Fitting a nanobody to a bacterial DUF6504 protein

The surface this nanobody covers on its target, a bacterial DUF6504 domain-containing protein, is made mostly of beta strands. It mixes exposed aromatic and aliphatic side chains with charged ones, and takes in the first few residues of the chain.

Target sequence: MRREAIDEAVAVRADFHGGTVKPVAFRRRGREHRVVRVNAHWVDRSGRHPRFYFSVTAEDGDIYQLQLHAGDLVWWLDSVTLEG

Starting nanobody: QVQLQESGGGLVQAGGSLRLSCAVSGSISSNSDMDWYRQAPGKQRELVASLLIGGYPIYADSVKGRFTITRDNAKNTVYLQMNSLKPEDTAVYYCHALQLRTSPGSRSKEYWGQGTQVTVSS

The two are predicted to dock like this:
Amino acid sequence: MRREAIDEAVAVRADFHGGTVKPVAFRRRGREHRVVRVNAHWVDRSGRHPRFYFSVTAEDGDIYQLQLHAGDLVWWLDSVTLEG
Amino acid sequence: QVQLQESGGGLVQAGGSLRLSCAVSGSISSNSDMDWYRQAPGKQRELVASLLIGGYPIYADSVKGRFTITRDNAKNTVYLQMNSLKPEDTAVYYCHALQLRTSPGSRSKEYWGQGTQVTVSS
């Protein structure tokens, strides 16, 4: 099992439903990664703008940490955890 | 600035238990992935447990069902409860934090503890 820090802005397709956000796919370096499960989510409201965090499992079986910055609506890929 | 200090290592018989502690100076646990790594002699350092932001735990297959990672936010401390210890669990155990980005102008940061020795005798 290995963790890799990424720190890249990424494109995310998300469903917005009833006041919730659910990432369903993201694109990194020309590849689309489909989300098969949202493992956990959390909102940090301590800063100037909220940050929405998501731990997701993609169809490759790896775990990706995504965050949405509400101030500019940019999604970030923070890290990946490989070979669990 | 930010410092991680491990404690709780020692010598224990196979089948025994230990609890490792990682005291964190500074308030980074709410925006960080908190990890335990280990390194046995002659081997590469490996990730054995992680408590991802939001409280989602991940374990290496070799420790699943035996090790439990938890956090006490009031004490700013991360724990690794190690049960049913085996000689192959013998290693130096390191606390690690990956502080995630908190603004568009910041980057993630890594912090390492100095390590604590765990020795499991047969």

Residues are numbered sequentially along each chain, without an antibody numbering scheme. All structures are models, and each mutation's effect on binding is computed rather than measured.

All three binding loops reach the target. At the start, the binder's D33 and D35 in CDR1 form salt bridges with target R3. CDR2 rests on target residues including N39, W42 and I63, while CDR3 meets D7, R51, W76 and D78. Each design mutates the parent sequence, meaning the best one so far.

Design 1. Y59V + R101L lowers predicted affinity. Binder position 59 only grazes target M1 with either side chain. In CDR3, R101 lies against target H69 and W76 and makes a backbone hydrogen bond to Q67, whereas leucine finds no lasting partner. That makes R101L the likelier cause, though the two mutations are not separated.

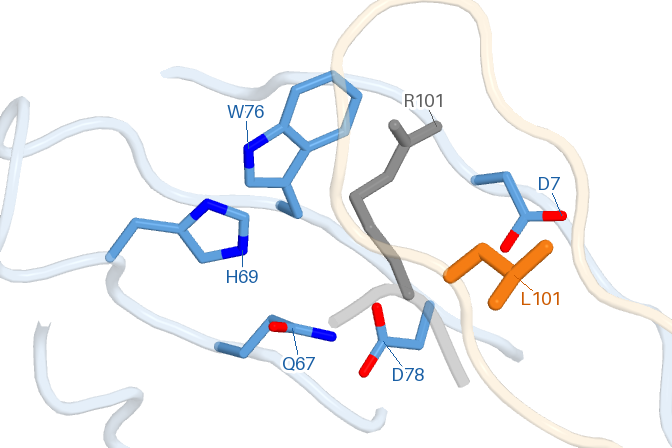
R101L, with the old side chain in gray, the new one in orange, and target D7, Q67, H69, W76 and D78 in blue. Here and below, any dashes link polar atoms that lie close in one sampled model; a bond that most other predictions lack is treated as absent in the text.

Design 2. Y56Q, in CDR2, underperforms in silico. Glutamine keeps the tyrosine's contact with target N39 and adds a hydrogen bond to target S55, but packing against target Y53 and H69 is lost elsewhere. A flexible amide may be a poor substitute for a broad, rigid ring here.

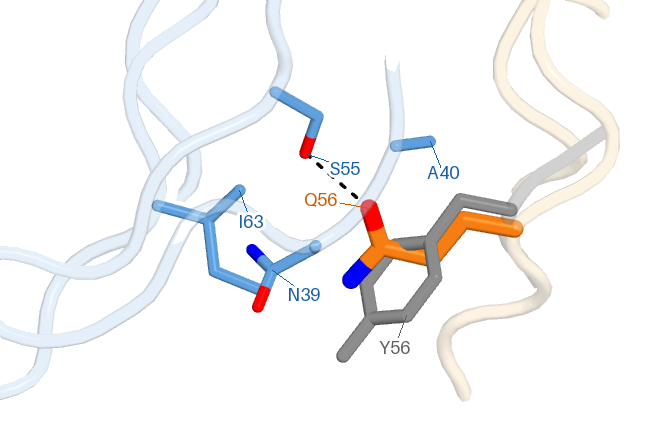
Y56Q beside target N39, A40, S55 and I63.

Design 3. With Y56S + P104A, predicted affinity decreases sharply, and the nanobody can no longer be placed reliably on the target. Serine removes the ring that covers target N39. Alanine replaces a proline that only skims target H69, D72 and W76 but may stiffen CDR3. Either loss could matter.

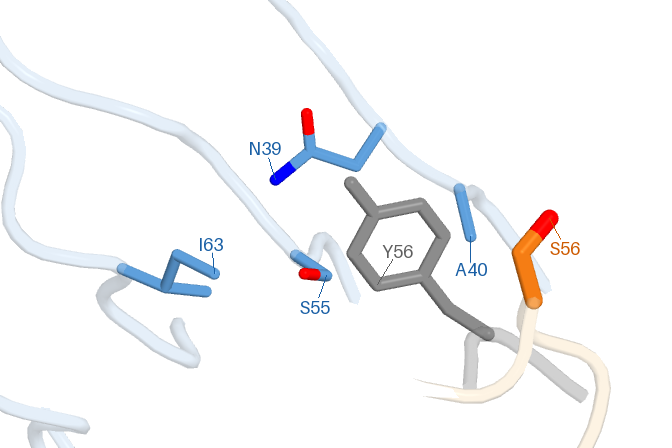
Y56S with target N39, A40, S55 and I63.

Design 4. Y56H is predicted to be harmful. Histidine still touches target N39, although binder L98 loses contact with target R3. Together with the glutamine result, this suggests that reaching N39 is not enough and that tyrosine's larger ring fits better.

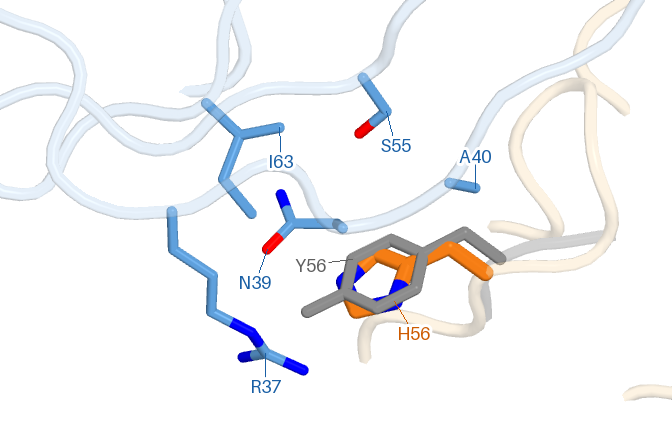
Y56H near target R37, N39, A40, S55 and I63.

Design 5. I58F, also in CDR2, gives much lower predicted affinity. Isoleucine nestles among target M1, I63 and T81, while the phenylalanine variant has no dependable binding geometry. Both side chains are hydrophobic, so the ring's size or shape is the probable difficulty.

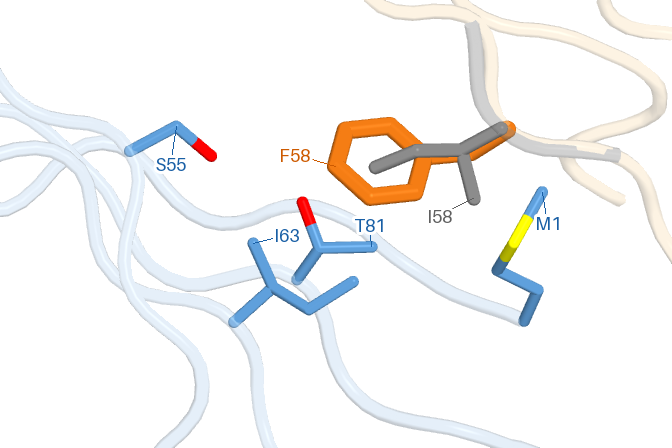
I58F among target M1, S55, I63 and T81.

Design 6. D35Y + G54I underperforms badly in silico and yields no trustworthy complex. Tyrosine removes the charge that pairs with target R3, and isoleucine adds bulk where a CDR2 glycine brushes target A40 and W42. This design alone cannot divide the blame.

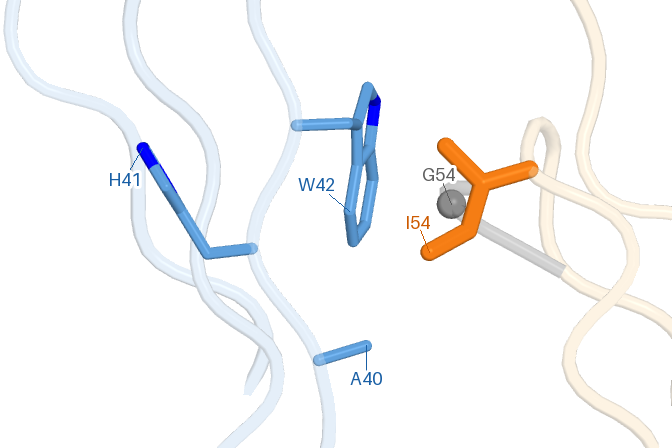
G54I next to target A40, H41 and W42.

Design 7. L98D + R101K is predicted to be very harmful, leaving the binding mode uncertain. Aspartate might seem a good partner for target R3, but it removes the leucine surface lying against that residue. Lysine keeps the charge of binder R101 without its flat guanidinium group, which may suit target H69 and W76. Neither effect is isolated.

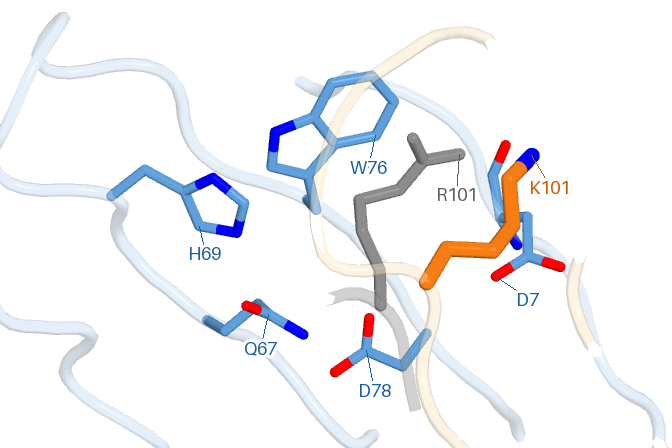
R101K, laid onto the earlier design's pose, with target D7, Q67, H69, W76 and D78.

Design 8. Predicted affinity is lower for D35H + L100Y. Histidine touches and hydrogen-bonds to target R3, but the salt bridge from position 35 goes, as does binder S50's hydrogen bond to R3. In CDR3, tyrosine keeps the contact with target D78 and trades target Y53 for S79, where it forms a hydrogen bond. The new bonds apparently do not repay the losses.

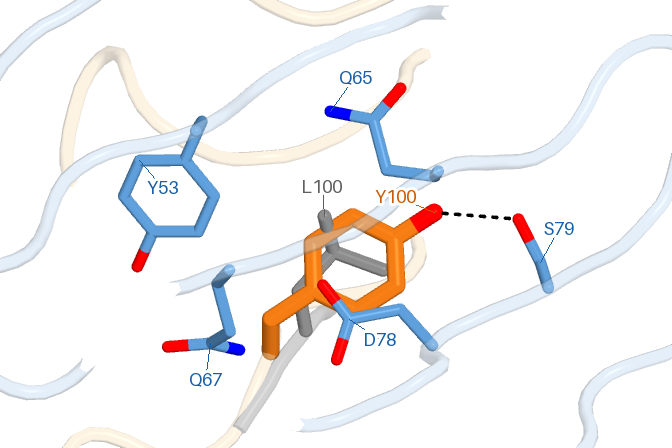
L100Y with target Y53, Q65, Q67, D78 and S79.

Design 9. S30W, in CDR1, leaves predicted affinity about the same. Serine touches target W42, and tryptophan extends that contact to target D44, while binder R101 slips off target H69. There seems to be room for bulk but little reward for it. The starting nanobody remains the parent sequence.

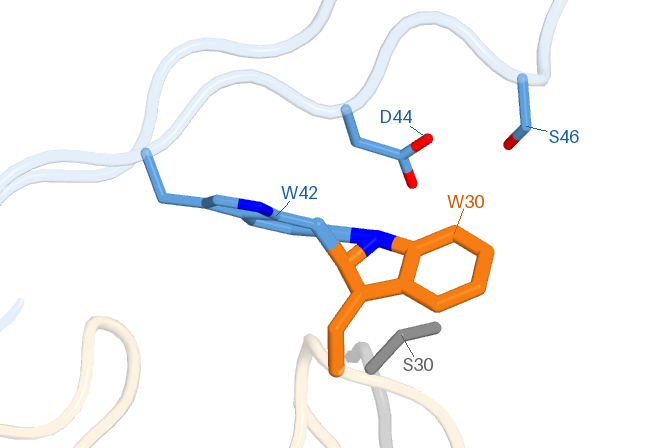
S30W beside target W42, D44 and S46.

Design 10. S108N, in CDR3, increases predicted affinity. The backbone hydrogen bond to target D7 stays, while serine's side-chain bond gives way to packing against the same residue. Elsewhere, binder R101 gains a salt bridge with D7 and binder Y56 reaches target A40, though binder L52 leaves target Q65. A snugger fit around D7 may explain the gain. S108N joins the parent sequence.

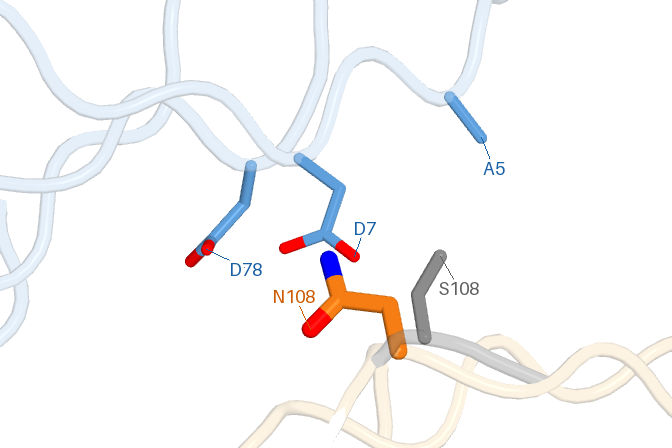
S108N near target A5, D7 and D78.

Design 11. L100W makes predicted affinity far lower. Leucine sits against target Y53 and D78, but with tryptophan no convincing complex emerges. The site probably cannot hold so large a ring, which would also fit the loss of the Y53 contact with tyrosine in design 8.

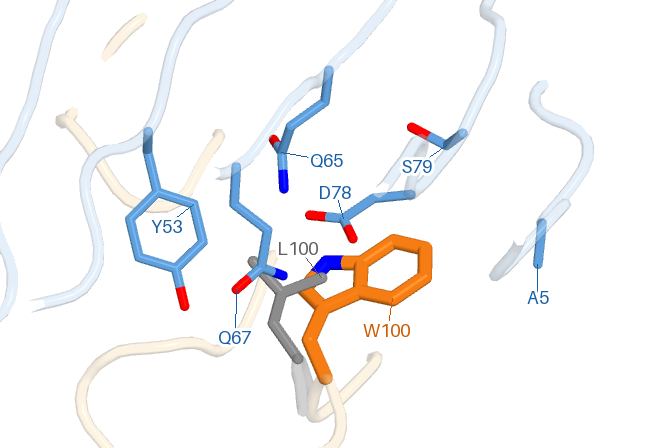
L100W among target Y53, Q65, Q67, D78 and S79.

Design 12. I58L is predicted to be harmless but brings no gain, so it is not kept. Leucine meets target M1, I63 and T81 just as isoleucine does. Elsewhere, binder N31 picks up target D44 and Y53, while the framework loosens its hold on M1. Set beside I58F, this points to a site sized for a medium aliphatic side chain.

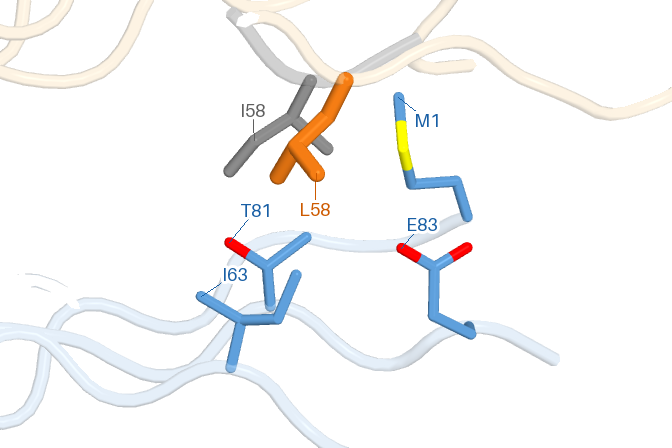
I58L with target M1, I63, T81 and E83.

Design 13. G54I, now on its own, decreases predicted affinity steeply. Glycine hardly reaches target W42, whereas isoleucine presses against target A40, W42, Y53 and S55. The added contacts do not explain the drop, which may reflect crowding or a backbone shape that needs glycine. This mutation could have been enough to sink design 6.

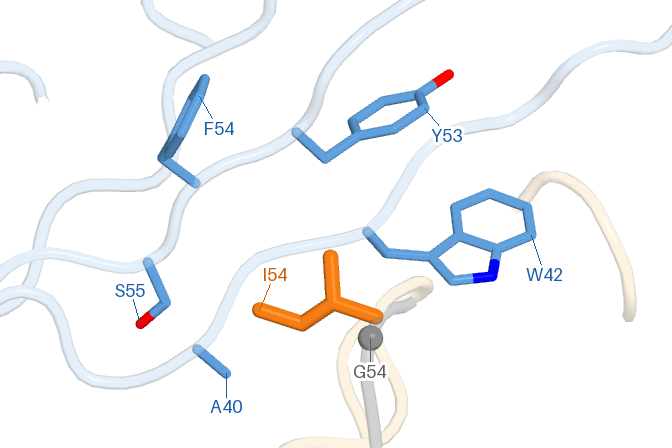
G54I beside target A40, W42, Y53, F54 and S55.

Design 14. R101H underperforms the parent sequence in silico. Histidine stays against target W76 and makes a backbone hydrogen bond to target Q67, but gives up the salt bridge with target D7 and the contact with H69. Arginine's combination of reach, charge and a flat tip seems to matter, consistent with designs 1 and 7.

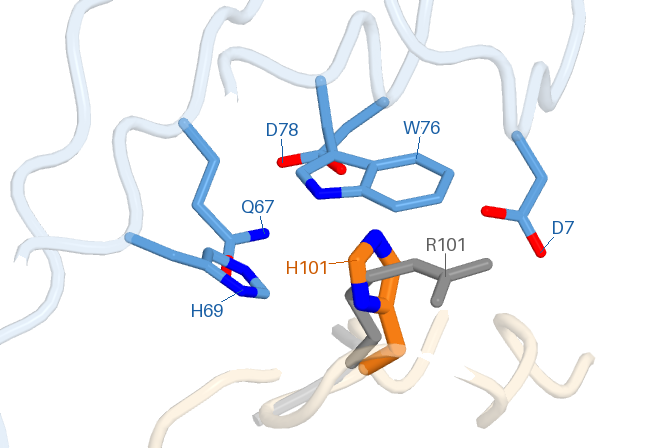
R101H near target D7, Q67, H69, W76 and D78.

Design 15. Predicted affinity is essentially unchanged by D33N, which is not carried forward. Asparagine preserves the hydrogen bond to target Q65 while losing both the packing and the salt bridge with target R3. The charge at binder position 33 looks dispensable, perhaps because binder D35 still pairs with R3.

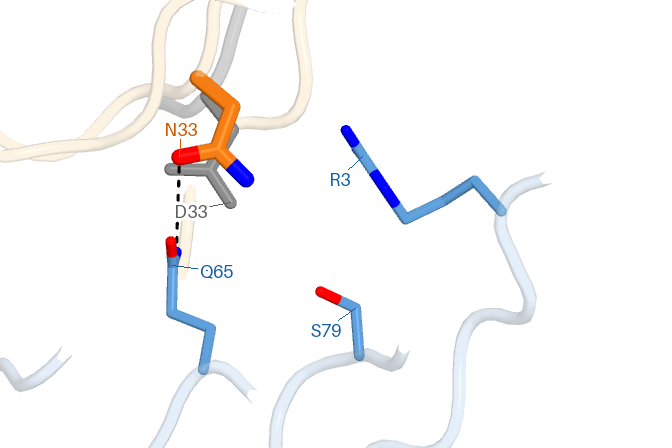
D33N with target R3, Q65 and S79.

Design 16. T102R, in CDR3, is predicted to be strongly harmful. Threonine rests against target R51. Arginine makes a hydrogen bond to target S46 and a backbone one to R51, but also brings its positive charge close to that of R51. Repulsion is a plausible cause, and the binder's framework loses contacts with target M1 as well.

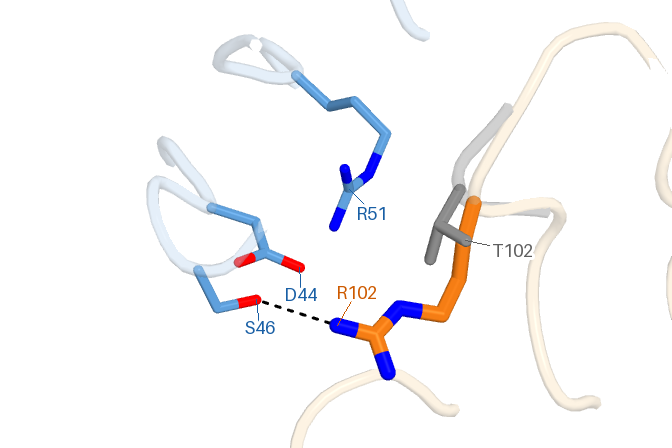
T102R next to target D44, S46 and R51.

Design 17. G105S performs on a par with the parent sequence in silico. Neither glycine nor serine engages the target consistently from this part of CDR3. Binder N108 gains a hydrogen bond to target D78 and binder E110 touches target A5, without evident benefit. Glycine stays.

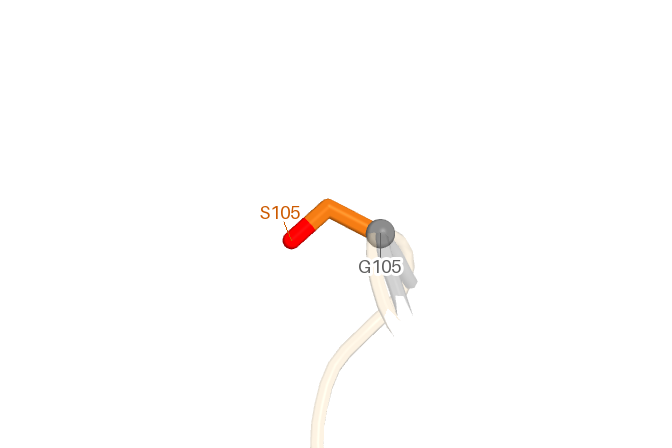
G105S, with no target residue near enough to draw.

Design 18. I53E + Y59N outperforms the parent sequence in silico. Binder I53 lies against target W42 and Y53. Glutamate instead touches W42 and D44 and hydrogen-bonds to W42, which binder L52 now contacts too. Position 59 still only grazes target M1. The new arrangement at W42 may outweigh both the like charge of D44 and the loss of binder D33's salt bridge to target R3, but neither mutation is tested alone. Both are carried forward.

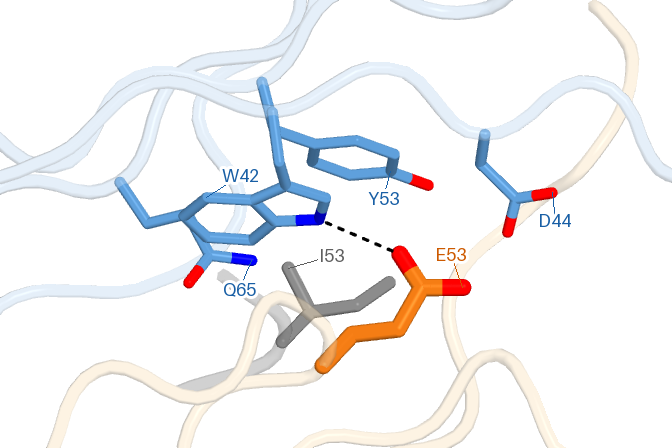
I53E among target W42, D44, Y53 and Q65.

Design 19. With N108L, predicted affinity is higher, and the mutation is kept. Leucine gives up asparagine's hydrogen bonds to target D78 and the backbone of target I6. It retains the backbone bond to target D7 and lies against both D7 and D78, while binder R101 regains its backbone bond to target Q67. Despite the acidic neighbors, packing seems to count for more here than side-chain hydrogen bonds.

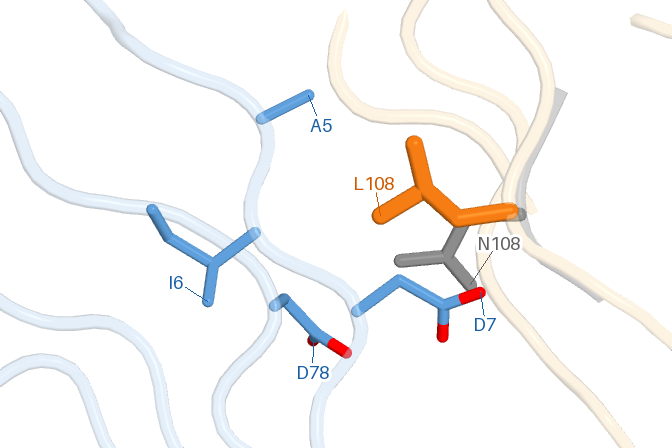
N108L beside target A5, I6, D7 and D78.

The best design overall is design 19, which carries I53E + Y59N + S108L relative to the starting nanobody and has much higher predicted affinity. Its interface is modelled with confidence.

Final nanobody: QVQLQESGGGLVQAGGSLRLSCAVSGSISSNSDMDWYRQAPGKQRELVASLLEGGYPINADSVKGRFTITRDNAKNTVYLQMNSLKPEDTAVYYCHALQLRTSPGSRLKEYWGQGTQVTVSS

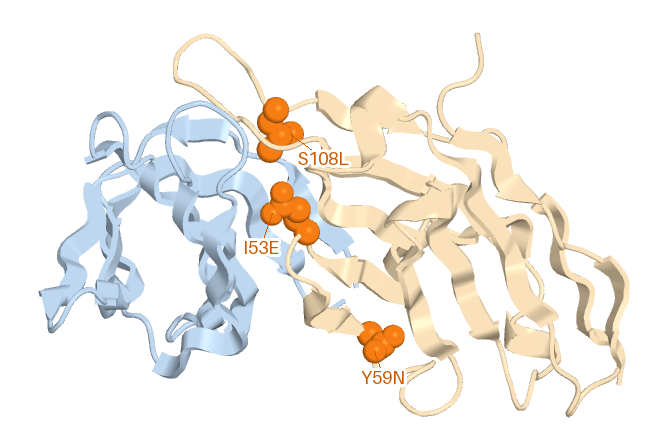
The final complex, with the target in pale blue, the binder in pale orange, and the side chains of I53E, Y59N and S108L as orange spheres.

So what does this target want from a binder? In CDR3, the predictions favor arginine at 101 to span target D7, H69 and W76, leucine at 100 against target Y53 and D78, and leucine at 108 against D7 and D78. In CDR2, they favor glycine at 54, tyrosine at 56 over target N39 and A40, and isoleucine or leucine at 58 against target M1 and I63. Glutamate at binder position 53, hydrogen-bonded to target W42, is supported only in company with asparagine at 59. Aspartate at binder position 35 looks worth keeping for its salt bridge with target R3, although it is only ever changed alongside another mutation.

Binder positions 30, 33 and 105 tolerate the substitutions tried. The predictions argue against large rings at 58 and 100, bulk at 54, smaller side chains at 56, and a positive charge at 102 beside target R51. On the whole, they favor side chains that match the size and shape of each site over those that simply add contacts or hydrogen bonds.